# Engineering an antibody Fv against a HicB-like antitoxin

The target was a bacterial protein containing a HicB-like antitoxin domain.

Target sequence: MKNYAVVYEWAGSNYSAYVPDIPGCVACGDTLQETEELIKEAIELYLEVLKEDGKPIPKPSTKVGQVAVMI

Starting Fv, with the heavy chain (HC) and light chain (LC) each numbered sequentially: VH: QVQLVQSGAEVKKPGASVKVSCKGSGYTFTKRILHWVRQAPGQRLEWIGEIIPRKGKAKYNQKFKGRVTLTVDISASTAYMELSSLRSEDTAVYYCARQKVEEGDILDIWGQGTLVTVSS VL: DVVMTQSPLSLPVTPGEPASISCRSSQSLQLSNGDALLNWYLQKPGQSPQLLIYGASNRASGVPDRFSGSGSGTDFTLKISRVEAEDVGVYYCMQMLHNPRTFGQGTKVEIK

The predicted pose of the binder on its target:
Amino acid sequence: MKNYAVVYEWAGSNYSAYVPDIPGCVACGDTLQETEELIKEAIELYLEVLKEDGKPIPKPSTKVGQVAVMI
Amino acid sequence: QVQLVQSGAEVKKPGASVKVSCKGSGYTFTKRILHWVRQAPGQRLEWIGEIIPRKGKAKYNQKFKGRVTLTVDISASTAYMELSSLRSEDTAVYYCARQKVEEGDILDIWGQGTLVTVSS
Amino acid sequence: DVVMTQSPLSLPVTPGEPASISCRSSQSLQLSNGDALLNWYLQKPGQSPQLLIYGASNRASGVPDRFSGSGSGTDFTLKISRVEAEDVGVYYCMQMLHNPRTFGQGTKVEIK
Repeated sequence: MKNYAVVYEWAGSNYSAYVPDIPGCVACGDTLQETEELIKEAIELYLEVLKEDGKPIPKPSTKVGQVAVMI
Repeated sequence: QVQLVQSGAEVKKPGASVKVSCKGSGYTFTKRILHWVRQAPGQRLEWIGEIIPRKGKAKYNQKFKGRVTLTVDISASTAYMELSSLRSEDTAVYYCARQKVEEGDILDIWGQGTLVTVSS
Repeated sequence: DVVMTQSPLSLPVTPGEPASISCRSSQSLQLSNGDALLNWYLQKPGQSPQLLIYGASNRASGVPDRFSGSGSGTDFTLKISRVEAEDVGVYYCMQMLHNPRTFGQGTKVEIK
């Protein structure tokens, strides 16, 4: 089991998601929940294709965090 | 050889339905997302929707207001697009296209197209 | 819907000369990591579209290096350094960040 960081953004008309450690792995959806479901499917498909092709699986090396600041 | 082969041309009257098939070969059908795109004569390409074959889950362009249904028959490696309540402006060439997920959201293989003519 | 606007819509070229096609979007196509979800397709006469450029600037496999893409945000350009007879057809930009996915009007490139 591997945990890949995902970045979600409001793109202006829908949500988008990308995976820092998997170049080109993206999804877009109308809600955050839909986008979470779609990026999971995209990651799974991406990794299955790499495995089928005998290509190396990208290592999850990115961590994301939140820092509370007073402004 | 990776191919998407579509069903033949159709002539329909307004108000009817059409079902276009798209058979994939040369790859594992359930491991790729399929898209449907149309092109009316002299007009730009227009995205209709996409389907994930292994889950049968589809997402549609809202312009079609529930008139389009995307389905798959995994055992036949075939996707279908059904468009109902046809209007004359639905006259177009309809394409299926495969998404190559390992290089992003790109449509790398396209079917040959299916002409649907809607006339009274 | 995100509007994709191409310029010019018709581009007669002399063989061996350069060509340049502009594509502008009504919203940004840029992810925060810097990737742009903008692809270019060529539809040759009587054929299905074929992928040329993805991610604004990456050539698809088998595409000659006379094709190049550039741009970011809302402004993108496809260039052909030396047009050949086999390059005739209609060129489309396509955005993949916003639903529904949308295409430009197309730019018809032809030999004059």

All structures and effects described here came from computation, and none was measured by experiment.

## The central loops and the acidic surface

For the HC Gly104Gln + HC Asp105Gly + LC Asn33Gly + LC Met96His mutant, the predicted strength of binding shrank sharply, and the starting design was kept. HC Gln104 packed against target Val26, HC Gly105 lost a faint contact there, and LC His96, like methionine, only grazed target Cys28. LC Gly33 traded packing on target Tyr18 for a backbone hydrogen bond, while LC Ser32 lost its bond to that tyrosine. A looser hold on the ring may have contributed, although no swap was isolated.

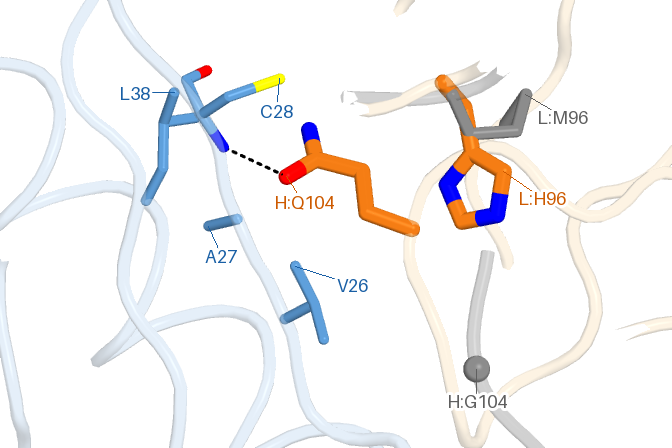
HC Gly104Gln + LC Met96His near target Val26 and Cys28, with old side chains gray, new ones orange and target residues blue. Each close-up shows one of several predicted models, with close polar atoms joined by dashes; the description keeps to bonds found in a majority of the models.

For HC Arg54His + HC Lys59His, the computed affinity declined. HC Arg54 had formed salt bridges with target Glu44 and Glu48, and HC Lys59 with target Asp30 and Glu34. The histidines offered only packing and a hydrogen bond to target Glu41. Shorter and mostly uncharged at neutral pH, they probably suited this acidic surface less well.

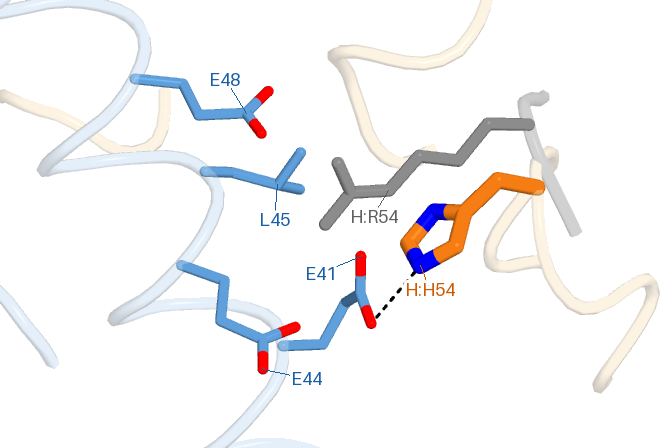
HC Arg54His beside target Glu41, Glu44, Leu45 and Glu48.

## The hydrophobic helix face and the strands

For HC Ile33Tyr + HC Glu102Ile, the model expected binding to rise, and this mutant became the best design so far. HC Glu102 had rested on target Tyr46 with its negative charge close to target Asp53. Isoleucine removed that likely repulsion and extended the packing to target Val49 and Leu50, a plausible source of the gain. HC Tyr33 kept the existing contact with target Leu45, and its share could not be separated.

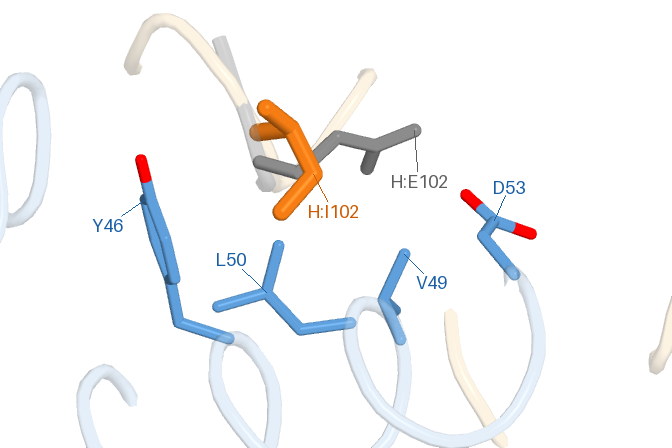
HC Glu102Ile beside target Tyr46, Val49, Leu50 and Asp53.

LC Leu31Lys + LC Ser32Val was predicted to be strongly unfavorable for binding. LC Leu31 had lain against target Tyr18, and LC Ser32 had hydrogen-bonded to target Glu9 and Tyr18. The mutant could not be placed reliably on the target, so its contacts were unknown. Adding a charge beside the ring while removing the serine hydroxyl may have undone an anchor.

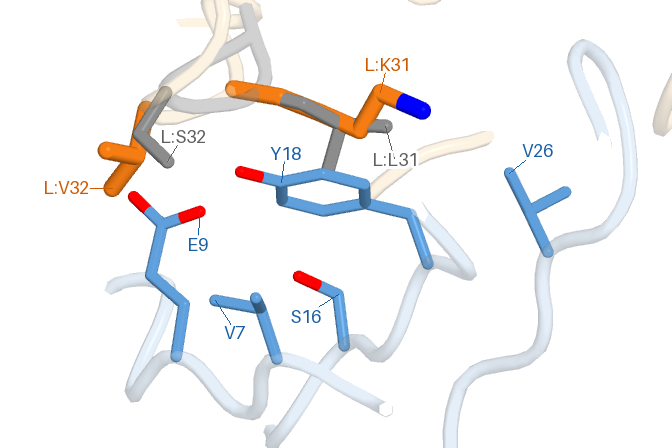
LC Leu31Lys + LC Ser32Val with target Glu9, Tyr18 and Val26.

In the HC Lys31Leu + HC Ile106Asn mutant, modelled recognition of the target improved over the best design so far, and both swaps were carried forward. HC Lys31 had already lost its original salt bridge to target Glu52 and packed only on target Glu48. Leucine covered target Glu48, Val49 and Glu52, suggesting that a branched hydrophobic group fitted the helix better. HC position 106 made no lasting contact before or after.

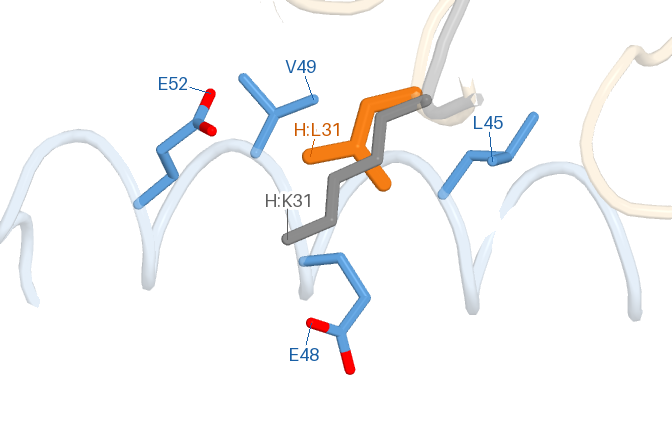
HC Lys31Leu near target Glu48, Val49 and Glu52.

The next mutant was HC Tyr33Arg + HC Asp105Gly. Relative to the best design so far, its predicted affinity was essentially neither raised nor lowered, and it was not adopted. HC Arg33 exchanged packing on target Leu45 for a hydrogen bond to the backbone of target Leu38, while HC Gly105 stayed marginal. The third HC loop gained contacts with target Gly24 but lost packing on target Val49, changes that may have cancelled.

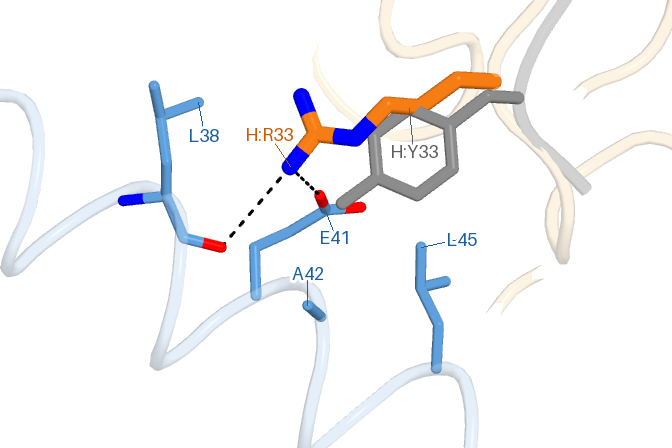
HC Tyr33Arg near target Leu38, Glu41, Ala42 and Leu45.

## Around target Gly24 and the helix glutamates

For HC Glu103Leu + LC Gln27Thr, the computed strength of binding shrank greatly. HC Glu103 had only brushed target Tyr46, and leucine did little more at target Pro23 and Gly24. LC Thr27 gave up the glutamine's packing on target Gly12, and HC Lys55 lost a salt bridge to target Glu44. These modest changes did not readily explain so large a drop.

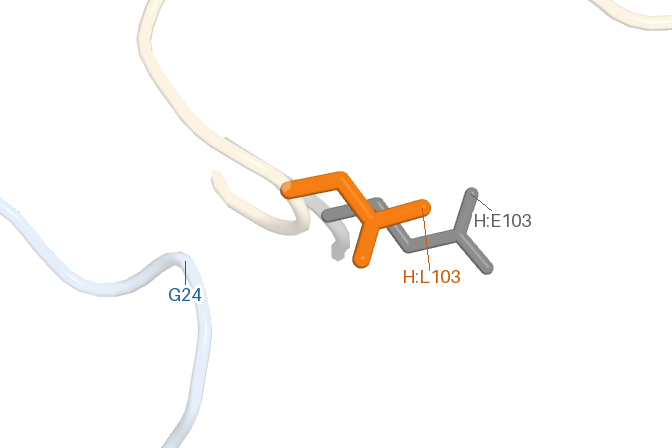
HC Glu103Leu beside target Gly24.

For HC Glu103Arg + LC Leu37Thr, the predicted affinity declined. HC Arg103 merely skimmed target Pro23, Gly24 and Tyr46, and LC Thr37 lost a slight contact with target Val26. Both replacements of HC Glu103 had now accompanied a loss, so the glutamate may have mattered indirectly, perhaps by shaping its loop.

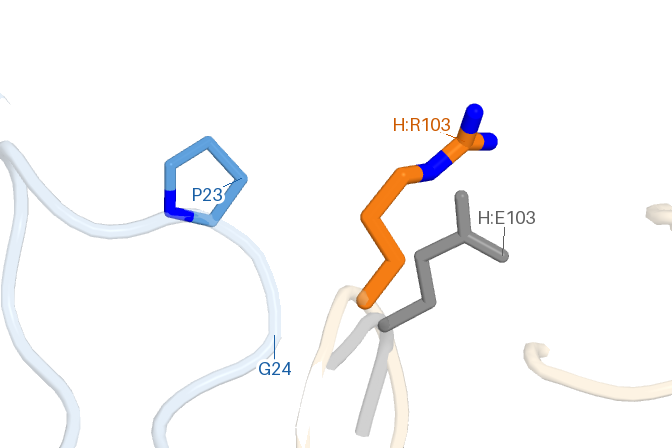
HC Glu103Arg beside target Pro23 and Gly24.

For HC Arg54Asn + LC Asn33Asp, the model expected binding to fall. The short, neutral HC Asn54 lost the salt bridge to target Glu44 and found no other stable partner, whereas LC Asp33 still packed on target Tyr18. Both swaps made the binder more negative, probably a disadvantage against an acidic target.

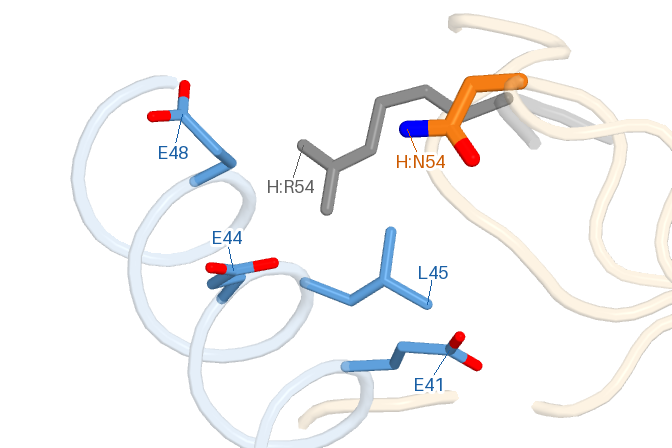
HC Arg54Asn with target Glu41, Glu44 and Glu48.

HC Gly104Ile + LC Leu37Val was computed to be roughly neutral for binding and was set aside. HC Ile104 packed on target Gly24 and Val26 at the cost of the glycine's main-chain hydrogen bond with Gly24. The shorter LC Val37 lost its light touch on target Val26. The new packing apparently just repaid the losses.

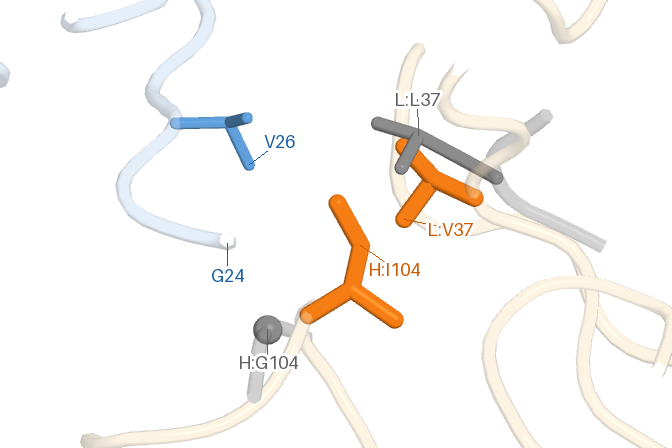
HC Gly104Ile + LC Leu37Val near target Gly24 and Val26.

In the HC Pro53Val + HC Lys57Tyr + HC Lys100Ala + HC Asp105Pro mutant, predicted recognition of the target improved, making it the best design so far. HC Lys57 had paired with target Glu41. Tyrosine instead hydrogen-bonded to target Glu34 and packed on target Leu38, as its polar tip and hydrophobic ring allowed. HC positions 53 and 100 remained without stable contacts, and HC Pro105, like aspartate, hardly met the target. Those swaps could still have altered loop shape, so the credit belonged to the set.

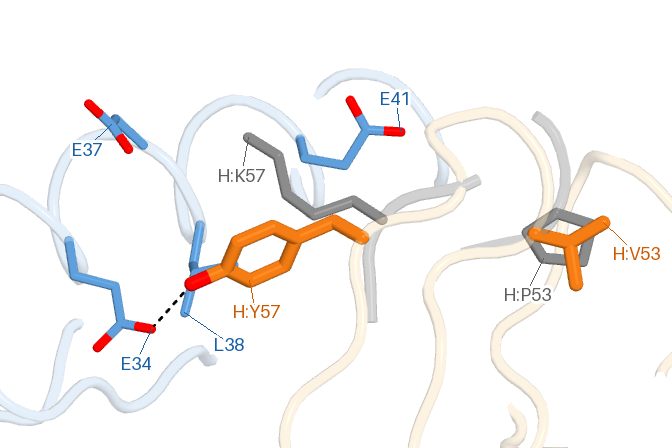
HC Lys57Tyr + HC Pro53Val with target Glu34, Glu37, Leu38 and Glu41.

## The patches at target Tyr46 and Asn14

Next came HC Ile102Gly + LC Asn99Leu. The modelled affinity was not appreciably raised or lowered, and the best design so far stood. HC Gly102 surrendered the packing on target Tyr46, Val49 and Leu50. LC Leu99 kept the backbone hydrogen bond to target Asn14 and added packing on target Asn14, Cys28 and Gly29. A gain on one chain may have masked a loss on the other.

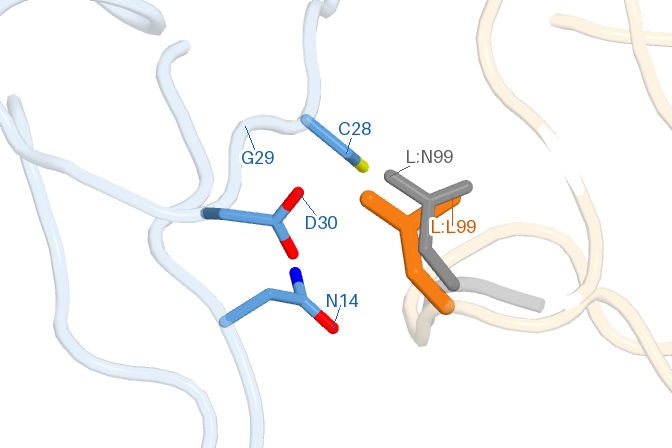
LC Asn99Leu beside target Asn14, Cys28 and Gly29.

For HC Arg54Val + HC Ile102Trp + LC Gln27Tyr + LC Leu97Val, the predicted strength of binding shrank. HC Trp102 covered the same hydrophobic patch as isoleucine but lacked its backbone hydrogen bond to target Tyr46, and LC Tyr27 settled on target Gly12. HC Val54 lost the salt bridges to target Glu41, Glu44 and Glu48. LC Val97 loosened from target Ala11, and the backbone bonds from LC positions 97 and 99 to target Asn14 disappeared. The lost polar contacts probably outweighed the added packing.

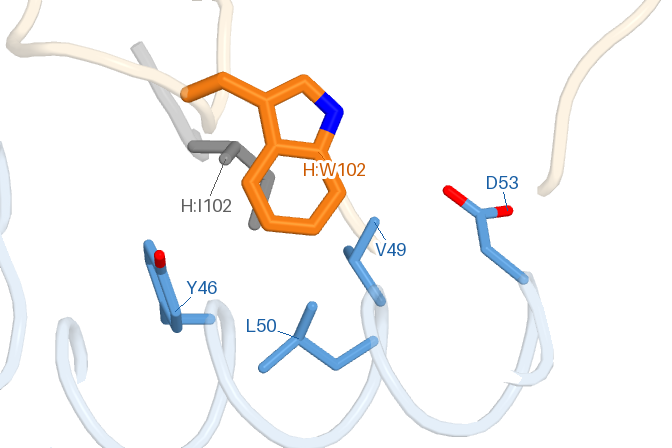
HC Ile102Trp beside target Tyr46, Val49 and Leu50.

For HC Tyr33Leu + HC Ile102Val, the computed affinity held about steady, and neither swap was kept. HC Val102 reproduced the isoleucine's contacts, while HC Leu33 only grazed target Leu45. A smaller branched residue thus seemed sufficient at HC position 102, and the ring at HC position 33 seemed dispensable.

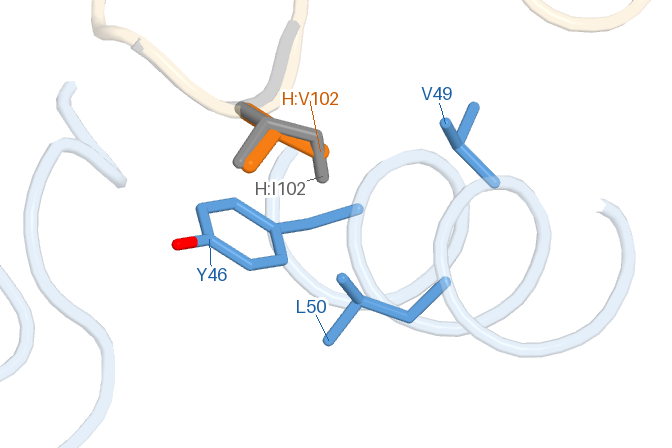
HC Ile102Val beside target Tyr46, Val49 and Leu50.

## Along the helix and across to the light chain

For HC Lys55Arg + HC Tyr57Lys, the model expected binding to hold, and the best design so far was unchanged. HC Arg55 kept its packing on target Glu41 and added salt bridges to target Glu41 and Glu44. HC Lys57 paired with target Glu37 in place of the tyrosine's contacts with target Glu34 and Leu38. Extra ion pairs brought no net gain, perhaps because they only offset the lost tyrosine.

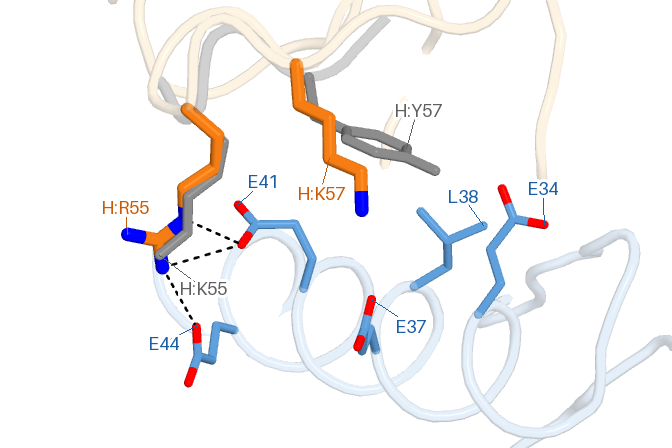
HC Lys55Arg + HC Tyr57Lys along target Glu34, Glu37, Leu38, Glu41 and Glu44.

HC Val101Met + HC Gly104Gln + LC Leu37Met + LC Leu97Thr was predicted to be unfavorable for binding. HC Met101 shifted from target Tyr46 to Leu45 while retaining Val49. HC Gln104 remained peripheral, and LC Met37 packed on target Val26. LC Thr97 lost both the packing on target Ala11 and the backbone bond to target Asn14. Valine had done the same, suggesting that branching close to the backbone fitted poorly here.

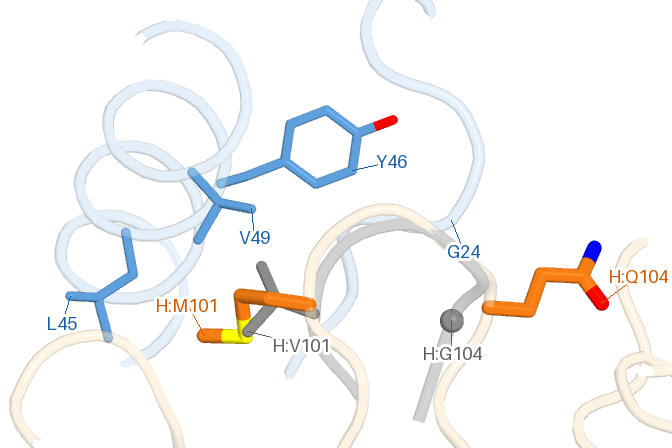
HC Val101Met + HC Gly104Gln near target Gly24, Leu45, Tyr46 and Val49.

In the HC Arg54Lys + HC Ile102Val mutant, predicted recognition about equalled that of the best design so far, which was retained. HC Val102 again preserved the isoleucine's contacts. HC Lys54 lost the arginine's salt bridges and only brushed target Glu41, Glu44 and Leu45. Since histidine, asparagine and valine there had all accompanied declines, positive charge may have mattered more than exact pairing.

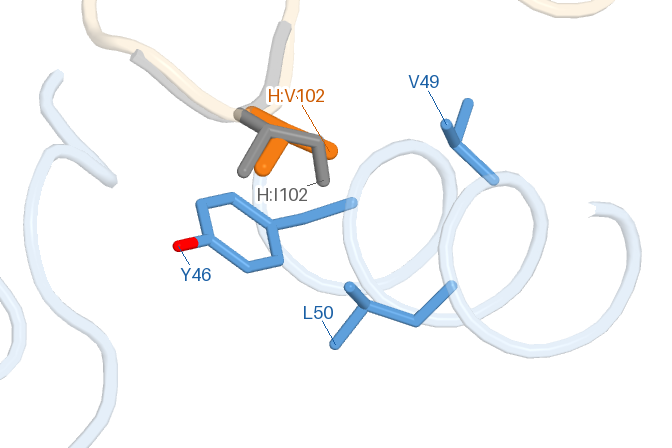
HC Ile102Val with target Tyr46, Val49 and Leu50.

## The whole interface

The best design overall was HC Lys31Leu + HC Ile33Tyr + HC Pro53Val + HC Lys57Tyr + HC Lys100Ala + HC Glu102Ile + HC Asp105Pro + HC Ile106Asn, with the LC unchanged. It was predicted to bind far better than the start, through a confidently modelled interface.

Final sequence: VH: QVQLVQSGAEVKKPGASVKVSCKGSGYTFTLRYLHWVRQAPGQRLEWIGEIIVRKGYAKYNQKFKGRVTLTVDISASTAYMELSSLRSEDTAVYYCARQAVIEGPNLDIWGQGTLVTVSS VL: DVVMTQSPLSLPVTPGEPASISCRSSQSLQLSNGDALLNWYLQKPGQSPQLLIYGASNRASGVPDRFSGSGSGTDFTLKISRVEAEDVGVYYCMQMLHNPRTFGQGTKVEIK

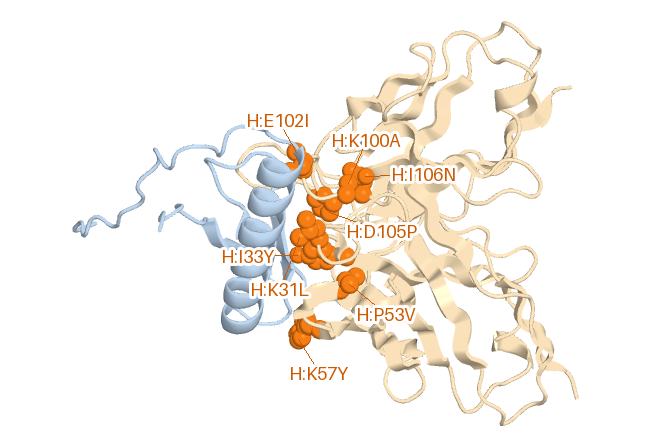
The final complex, with the target pale blue, the binder pale orange and side chains that differ from the start as orange spheres.

The predictions favored hydrophobic side chains at HC positions 31, 101 and 102 against the helix face around target Tyr46 and Val49, with isoleucine or valine serving at 102. Opposite the acidic residues they favored arginine or lysine at HC position 54 and lysine at 59, while tyrosine at HC position 57 could engage both target Glu34 and Leu38. On the LC, they favored keeping Leu31, Ser32 and Asn33 around target Tyr18, and Leu97 against target Ala11 and Asn14.

The choices to avoid, each inferred from swaps made in groups, were an acid near target Asp53, an uncharged residue at HC position 54, replacement of HC Glu103, glutamine at HC position 104, and valine or threonine at LC position 97.